# Variants of a minibinder against an archaeal protein kinase

The target was a serine/threonine protein kinase from unclassified Theionarchaea.

Target sequence: MTPDIYDVLNYPQRKKNKELEHVFDNLGVELIPFGEKKIFGVPVLGKGWSSIVIYGMFRGKKAAVKIQRADSHRISLKREASFLRIVNEHEIGPVLYHEGENFLIMEYLEGIPIRETVIEKKHIISFFEQCNVLDLLKIDHSQIQGGKHLIVGEKCWIIDFEKAGYRTPRNVSSLISELFLKKTAFARELKARFCIDKDYLIAAIRQYKHCFDGKVILDALQW

Starting binder sequence: MRREESPEELRVRRLVRAALREAFYTGDLRALEDKVREIYDGTRDPHGRRTARRLAKALEERLA

Here is the predicted structure of the unmutated complex.
């Protein structure tokens, strides 16, 4: 059987999803087998707990099509879409092009996770400013740690808002800890390169949690 | 597809971004709240008003 990208639409079951095919045809979505992951021999962008991500074209734009897995709870995409609409107003996250019942069409990001590329001060400041905005909006992303949702390219993007919520936000503190305070080779290299004083930075984070003043942290970084 | 923004909607987004950036460097959340309320009062565009109102509400709850 020759692999067909439309065989992945009902993943984890290998069978057609004619309803979704009709929806994509009506919207003008073209799915393209591309990416570093494979489903049934078909290249895709991502394969996760609740969804798969397929590369495509939408109204002349490169797109990432996030499709709910057949065996997952449908609420997570609705949560992600609702937060994306809010944060997109502040130029945060991939642009949400369209929300369907069980899929999202989003901006395709040409970039690399922050831990997999050489980063500069400007990238850190960009993520820092974005995390500060999220904190002010009382939106906690909850997945900043690990750096895999921080994408560096022509812009800096924060992705994957499926576990975001309105709660005490920890976005800036999680970012700064990941970059400079964790006991990882990545954080140790950045701490050394930028000559970070750990004790000053920890004190600055504690103060930031009460005032949301980015200057407190910038001063501790000597930036 | 994101719908086309009106010039007023774009202006409001630029004003909000500038206010947020200033607050990032100063930490003055009361000045930010005042600026955001001024932006809200000064626009008739429904999308721009919603953006400003959401931020103003979050700031009001924090500063209460």
């Amino acid at each position: 059987m020759t692999p067909d990208i439309y065989d992945v639409l009902n993943y984890p079951q290998r069978k057609k999803n004619k309803e979704l095919e009709h929806v994509f045809d009506n919207l003008g979505v073209e799915l393209i087998p591309f990416g570093e992951k494979k489903i049934f021999g078909v290249p895709v962008l991502g394969k996760g707990w609740s969804s798969i991500v397929i590369y495509g074209m939408f109204r002349g734009k490169k797109a990432a099509v996030k499709i709910q897995r057949a065996d997952s709870h449908r609420i997570s995409l609705k949560r992600e879409a609702s937060f994306l609409r809010i944060v997109n107003e502040h130029e945060i996250g991939p642009v949400l092009y369209h929300e369907g019942e069980n899929f999202l069409i989003m901006e395709y990001l040409e970039g690399i996770p922050i831990r997999e590329t050489v980063i500069e001060k400007k990238h850190i400041i960009s993520f820092f400013e974005q995390c500060n905005v999220l904190d002010l909006l009382k939106i906690d992303h909850s997945q900043i740690q690990g750096g895999k949702h921080l994408i560096v390219g022509e812009k800096c993007w924060i992705i994957d808002f499926e576990k975001a919520g309105y709660r005490t936000p920890r976005n800036v503190s999680s970012l700064i800890s990941e970059l400079f305070l964790k006991k990882t080779a990545f954080a140790r290299e950045l701490k050394a390169r930028f000559c970070i004083d750990k004790d000053y930075l920890i004190a600055a984070i504690r103060q930031y949690k009460h005032c949301f003043d980015g200057k407190v942290i910038l001063d501790a970084l000597q930036w | 597809m994101r719908r086309e923004e009106s010039p007023e909607e774009l202006r409001v987004r630029r004003l909000v971004r500038a206010a947020l950036r200033e607050a990032f460097y100063t930490g003055d959340l009361r000045a930010l709240e005042d600026k955001v309320r001024e932006i809200y009062d000064g626009t008739r565009d429904p999308h721009g008003r919603r953006t400003a109102r959401r931020l103003a509400k979050a700031l009001e709850e924090r500063l209460a």

All structures and binding outcomes described here were predicted by computation, and none was measured.

## 1. Glycine 27 to tyrosine

Changing the binder's glycine 27 to tyrosine made the modelled interaction far weaker. Gly27 sat in the loop after helix 1, just grazing the target's Asp213, and with tyrosine there the binder could not be placed reliably. The turn may need glycine's backbone freedom, or it may lack room for a ring. The starting design remained the current lead.

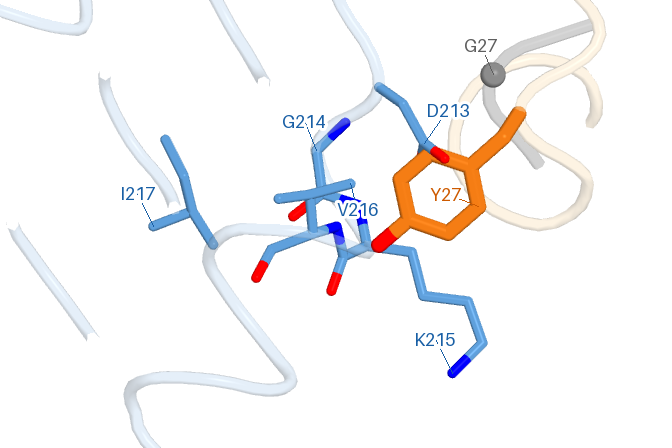
Glycine 27 to tyrosine, overlaid on the earlier pose near target residues Asp213 to Ile217, with the old residue gray, the new one orange and the target's residues blue. These views use one predicted model apiece and draw its polar contacts as dashes; the discussion ignores those that don't recur across predictions.

## 2. Threonine 26 to histidine

With threonine 26 changed to histidine, the binder was predicted to bind far better. Thr26, at the end of helix 1, had made no consistent contact, and His26 only brushed the target's Lys215. So light a touch does not explain so large a gain, though histidine might suit the end of the helix better. This variant became the current lead.

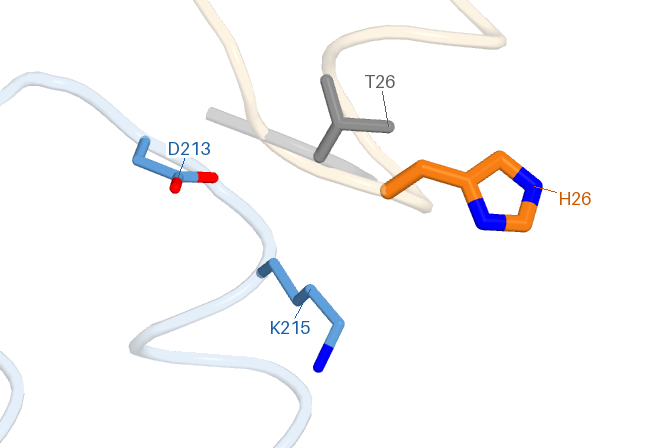
Threonine 26 to histidine, beside the target's Asp213 and Lys215.

## 3. Tyrosine 25 to isoleucine and threonine 51 to tyrosine

Two replacements, tyrosine 25 to isoleucine and threonine 51 to tyrosine, gave a variant far inferior by the score. Tyr25 had hydrogen-bonded to the target's Glu129 and rested against Leu218, whereas Ile25, lacking a hydroxyl, only skimmed Lys215 and Leu218. On helix 3, Tyr51 lay against the target's Glu89 and His90 but lost threonine's hydrogen bond to Glu89. Both replacements thus gave up a bond to a carboxylate, and this variant could not separate their costs.

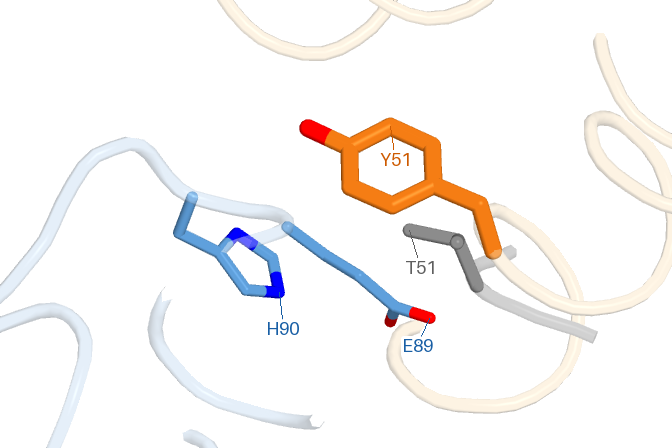
Threonine 51 to tyrosine, with the target's Glu89 and His90.

## 4. Alanine 58 to tryptophan and arginine 62 to proline

Changing alanine 58 to tryptophan together with arginine 62 to proline greatly weakened the modelled interaction. Trp58 kept alanine's contact with the target's Leu137 and added Leu136, while Pro62 lost arginine's contact with Phe212. Elsewhere, the binder's Leu20 and Thr51 came away from the target's Val133 and Glu89, respectively. The large indole may have shifted the binder, and proline may have disturbed the end of helix 3.

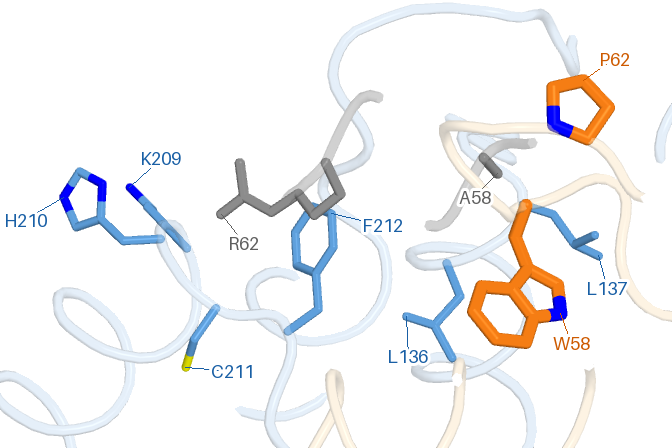
Alanine 58 to tryptophan and arginine 62 to proline, near the target's Leu136, Leu137 and Phe212.

## 5. Arginine 21 to tyrosine

The variant changing arginine 21 to tyrosine was predicted to bind much worse. From helix 1, Arg21 had formed a salt bridge with the target's Glu129, and after the replacement no dependable binding arrangement emerged. A neutral ring cannot replace that charge pairing, which probably helped hold the helix in position.

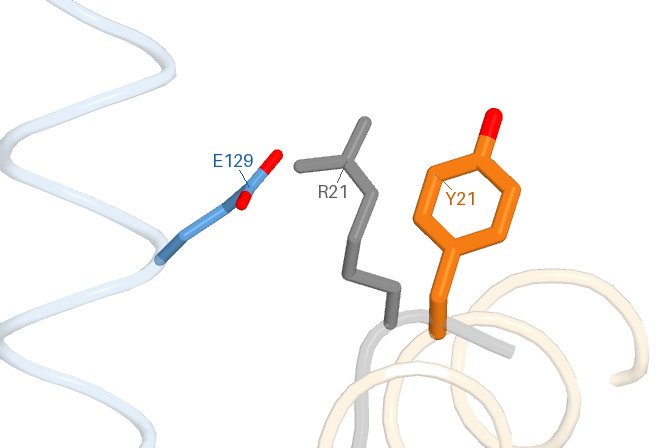
Arginine 21 to tyrosine, overlaid on the earlier pose beside the target's Glu129.

## 6. Leucine 20 to isoleucine and alanine 58 to isoleucine

Taking leucine 20 to isoleucine and alanine 58 to isoleucine left the binder far inferior by the score. Leu20 had rested on the target's Val133 and Ala58 on its Leu137, but the variant's position was too uncertain to assign contacts. Isoleucine is also hydrophobic, so shape is the likelier problem: it branches close to the backbone and could crowd either site.

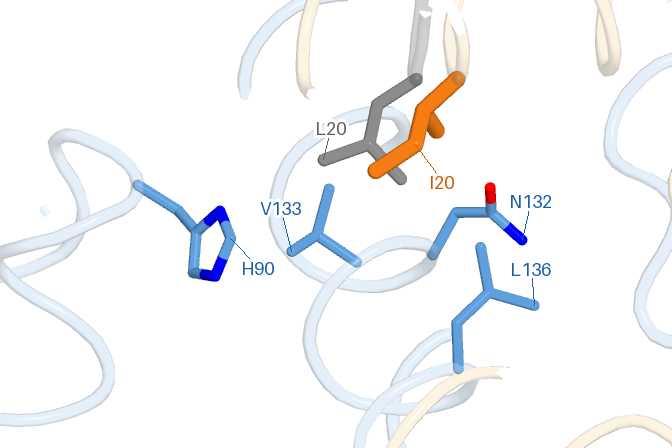
Leucine 20 to isoleucine, overlaid on the earlier pose among the target's His90, Asn132, Val133 and Leu136.

## 7. Methionine 1 to serine and arginine 17 to tyrosine

When methionine 1 went to serine and arginine 17 to tyrosine, the modelled interaction became much weaker. The backbone of Met1 had hydrogen-bonded to the target's Tyr97, and Arg17 had lain along the target's Glu91 in a salt bridge. The variant had no well-defined placement. Losing the charge pair is a plausible cause, but the shorter first residue could also have contributed.

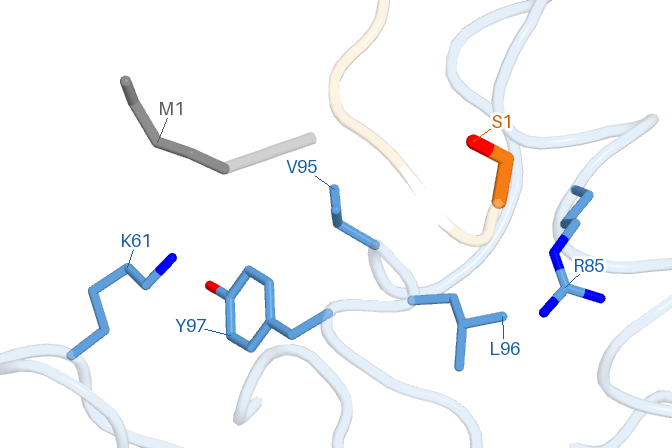
Methionine 1 to serine, overlaid on the earlier pose near the target's Lys61, Val95, Leu96 and Tyr97.

## 8. Threonine 51 to isoleucine

Changing threonine 51 to isoleucine left predicted binding about the same. Ile51 stayed against the target's Glu89 without threonine's hydrogen bond, while the binder's Met1 and Arg13 gained contacts with the target's Arg59 and Glu89, respectively. Either the bond was worth little or the new contacts offset its loss. The current lead kept threonine.

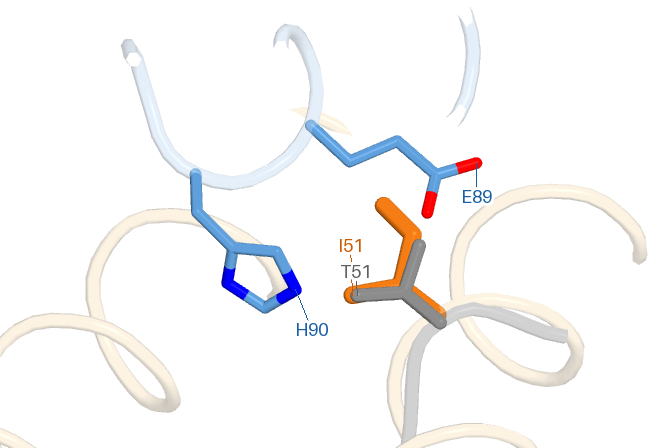
Threonine 51 to isoleucine, with the target's Glu89 and His90.

## 9. Alanine 18 to arginine

The replacement of alanine 18 to arginine was inferior by the score. Neither side chain at this helix 1 position made a lasting contact with the target, so the contacts offer no explanation. An effect within the binder is possible, since the new charge sat close to its own Arg17 and Arg21.

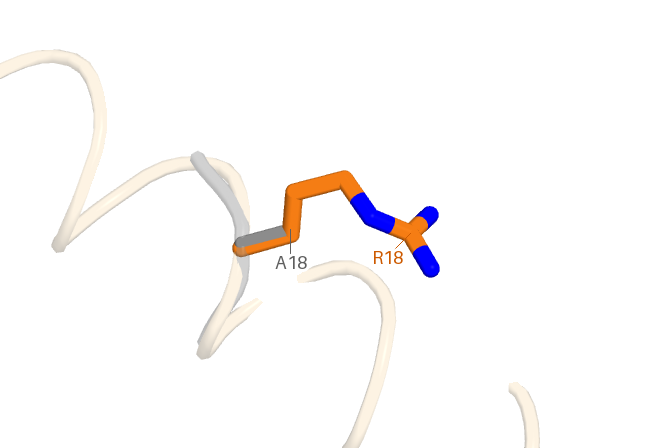
Alanine 18 to arginine, with no target residue near enough to show.

## 10. Leucine 55 to serine

After leucine 55 was changed to serine, the binder was predicted to bind far worse. Leu55, on helix 3, had made only glancing contact with the target's Leu136 and Leu137, yet the serine variant could not be positioned with any certainty. Leucine may support the binder's own hydrophobic packing just beneath the interface, which a small polar residue would do poorly.

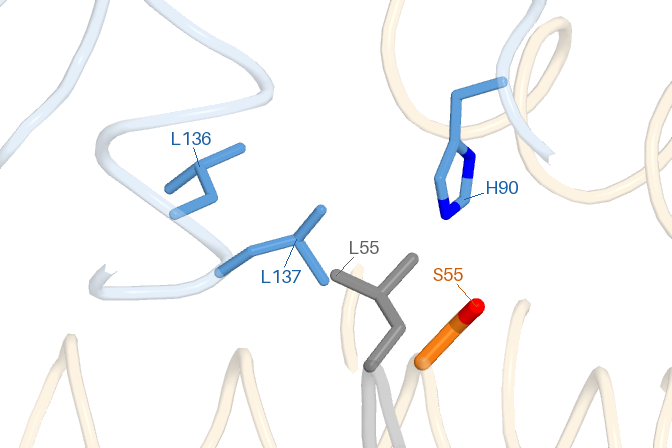
Leucine 55 to serine, overlaid on the earlier pose near the target's His90, Leu136 and Leu137.

## 11. Arginine 2 to valine and arginine 62 to histidine

Together, arginine 2 to valine and arginine 62 to histidine strengthened the modelled interaction. Arg2 had hydrogen-bonded to the backbone of the target's Asn88, whereas Val2 settled against Tyr97 on a target strand. His62 kept arginine's contact with the target's Phe212, added Leu136 and Lys138, and hydrogen-bonded to the backbone of Asp135 and Leu136.

The binder's Ala58 and Glu61 also closed onto Lys138, and its Met1 met the target's Arg59. A compact ring that can both pack and hydrogen-bond seems well suited to the end of this target helix, although Val2 may share the credit. Both replacements joined His26 in the current lead.

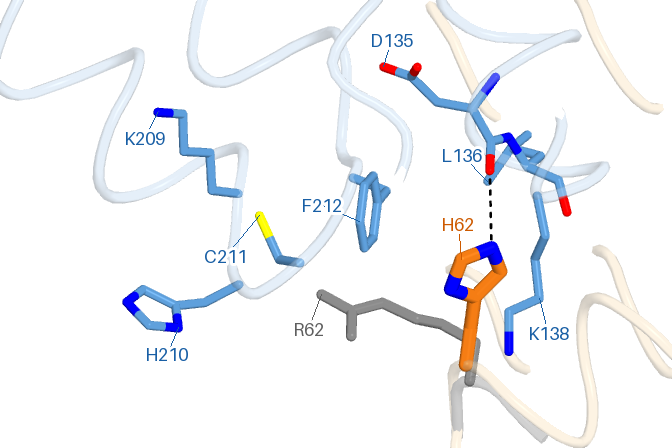
Arginine 62 to histidine, among the target's Asp135, Leu136, Lys138 and Phe212.

## 12. Alanine 58 to tryptophan

Made alone, the change of alanine 58 to tryptophan was far inferior by the score. Alanine's methyl group had fitted against the target's Leu137 and Lys138, and with tryptophan no reliable complex was obtained. Tryptophan was therefore harmful without the proline of variant 4. All the larger residues tried here appeared in much poorer variants, consistent with a tight space.

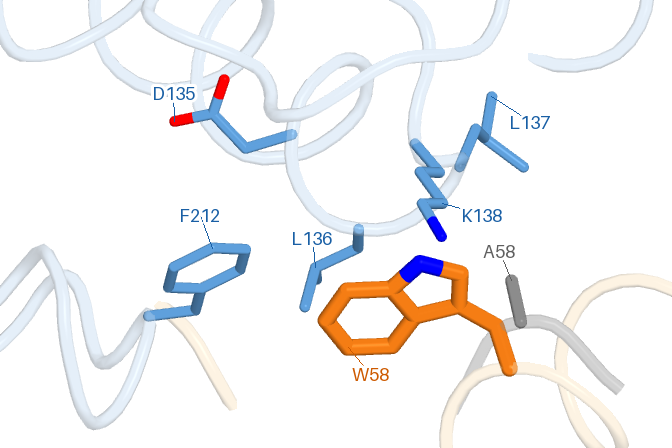
Alanine 58 to tryptophan, near target residues Asp135 to Lys138 and Phe212.

## 13. Leucine 55 to phenylalanine

Changing leucine 55 to phenylalanine made the modelled interaction much weaker. Where leucine had only grazed the target's Leu137, the ring pressed against His90, Val133 and Leu137. Meanwhile, the target's Glu89 lost its packing with the binder's Thr51 and gained contact with Arg13. More contact was evidently not a better fit. Taken with the serine variant, this suggests that position 55 needs a hydrophobic side chain of about leucine's size.

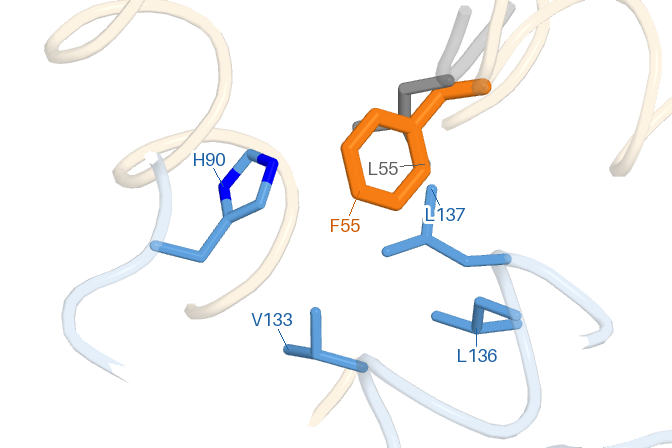
Leucine 55 to phenylalanine, with the target's His90, Val133, Leu136 and Leu137.

## 14. Threonine 51 to isoleucine

Threonine 51 to isoleucine, now alongside Val2 and His62, was about level with the current lead by the score. As before, contact with the target's Glu89 survived without the hydrogen bond, and the binder's Arg13 moved against that glutamate. The hydroxyl again looked dispensable, so its loss alone is unlikely to explain variant 3. Threonine was retained.

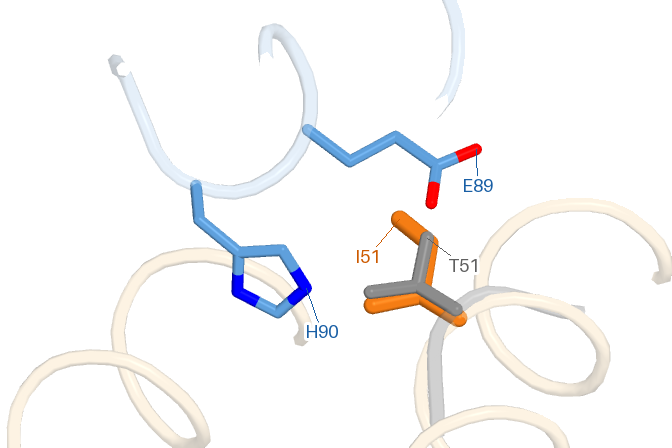
Threonine 51 to isoleucine, beside the target's Glu89 and His90.

## 15. Histidine 62 to glutamine

With histidine 62 changed to glutamine, the binder was predicted to bind worse. Gln62 still touched the target's Phe212 and found hydrogen bonds to Lys138 and the backbone of His210, but it gave up those to the backbone of Asp135 and Leu136. The binder's Ala58 and Glu61 also stopped resting against Lys138. Histidine's particular geometry therefore seems to matter, which supports a role for it in variant 11.

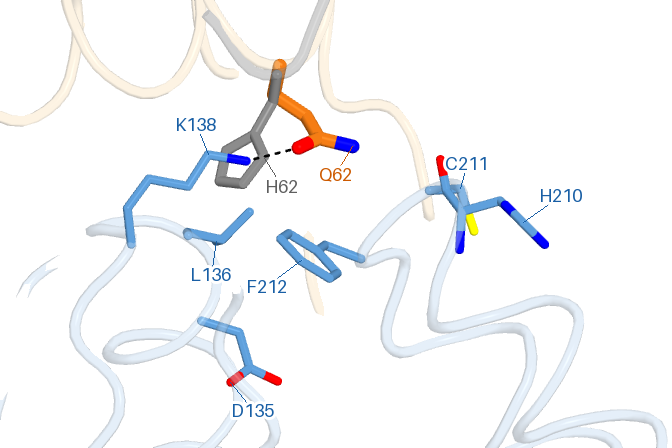
Histidine 62 to glutamine, among the target's Asp135, Leu136, Lys138, His210 and Phe212.

## 16. Methionine 1 to serine

On its own, methionine 1 to serine sharply weakened the modelled interaction. Met1 had lain against the target's Arg59, while Ser1 merely brushed His98. Distant contacts changed too: the binder's Ala58 left the target's Leu137 and Lys138, and Glu61 lost its packing with Lys138, although Leu29 and His62 gained the target's Phe212 and Cys211, respectively. The long methionine side chain may help set how the whole binder sits.

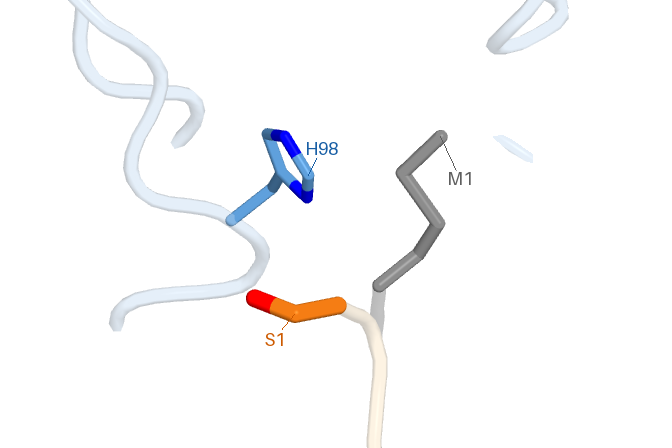
Methionine 1 to serine near the target's His98, with the old binder overlaid on the new pose.

## 17. Tyrosine 40 to leucine

Changing tyrosine 40 to leucine made no appreciable difference to predicted binding. Neither residue at this helix 2 position engaged the target consistently, and the binder's fold apparently accepted both. The replacement was not carried forward.

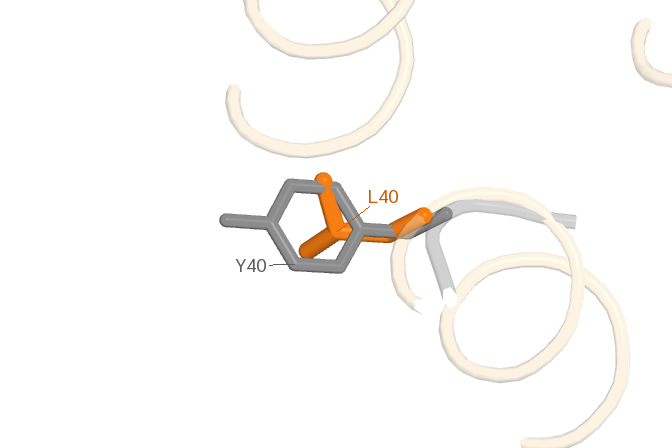
Tyrosine 40 to leucine, with no target residue within drawing range.

## 18. Glutamate 5 to proline

The variant changing glutamate 5 to proline was superior by the score and became the current lead. Neither residue, in the loop before helix 1, held a contact with the target. However, the binder's Val2 gained the target's Leu96, and its Arg13 traded a salt bridge with Glu91 for contact with Glu89. The binder's Glu9 also approached the like-charged Glu89, presumably at some cost. Proline restricts the backbone and may have steadied the N-terminal segment against the target.

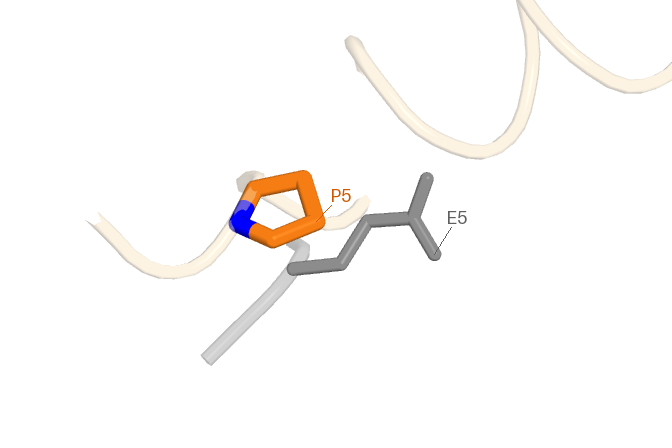
Glutamate 5 to proline, with no target residue close enough to appear.

## The final design and what the target favors

Variant 18 was the best overall, carrying arginine 2 to valine, glutamate 5 to proline, threonine 26 to histidine and arginine 62 to histidine. It was predicted to bind far better than the starting design, and its interface was modelled with confidence.

Final binder sequence: MVREPSPEELRVRRLVRAALREAFYHGDLRALEDKVREIYDGTRDPHGRRTARRLAKALEEHLA

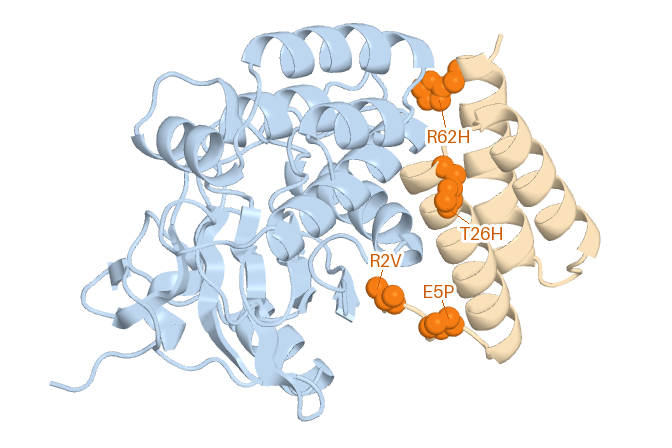
The final complex, with the target pale blue, the binder pale orange and the side chains that differ from the start as orange spheres.

Along helix 1, the predictions favored hydrophobic packing flanked by partners for the target's glutamates. The binder's Leu20 covered the target's Val133, and Phe24, which was never varied, lay among Phe128, Asn132 and Leu218. Arg17 paired with the target's Glu91, while Arg21 and Tyr25 engaged its Glu129. Of these binder residues, only Arg21 was tested alone, and its positive charge appears worth keeping.

Along helix 3, they favored careful sizing: leucine at 55 and alanine at 58 against the target's Leu137, and histidine at 62 to reach the backbone of its Asp135 and Leu136. The binder's Arg54 formed a salt bridge with the target's Glu89, beside which position 51 accepted either threonine or isoleucine. At the N-terminus, the preferred combination was Met1 and Val2 against the target's strand region, followed by a rigid Pro5. Around the end of helix 1, it was His26 and Gly27.

The predictions argued against bulky residues at 27 and 58, serine at 1, serine or phenylalanine at 55, arginine at 18, and trading the salt-bridging arginines for tyrosine. They also favored attention to positions such as 5, 26 and 27, which changed the outcome while making little or no contact with the target.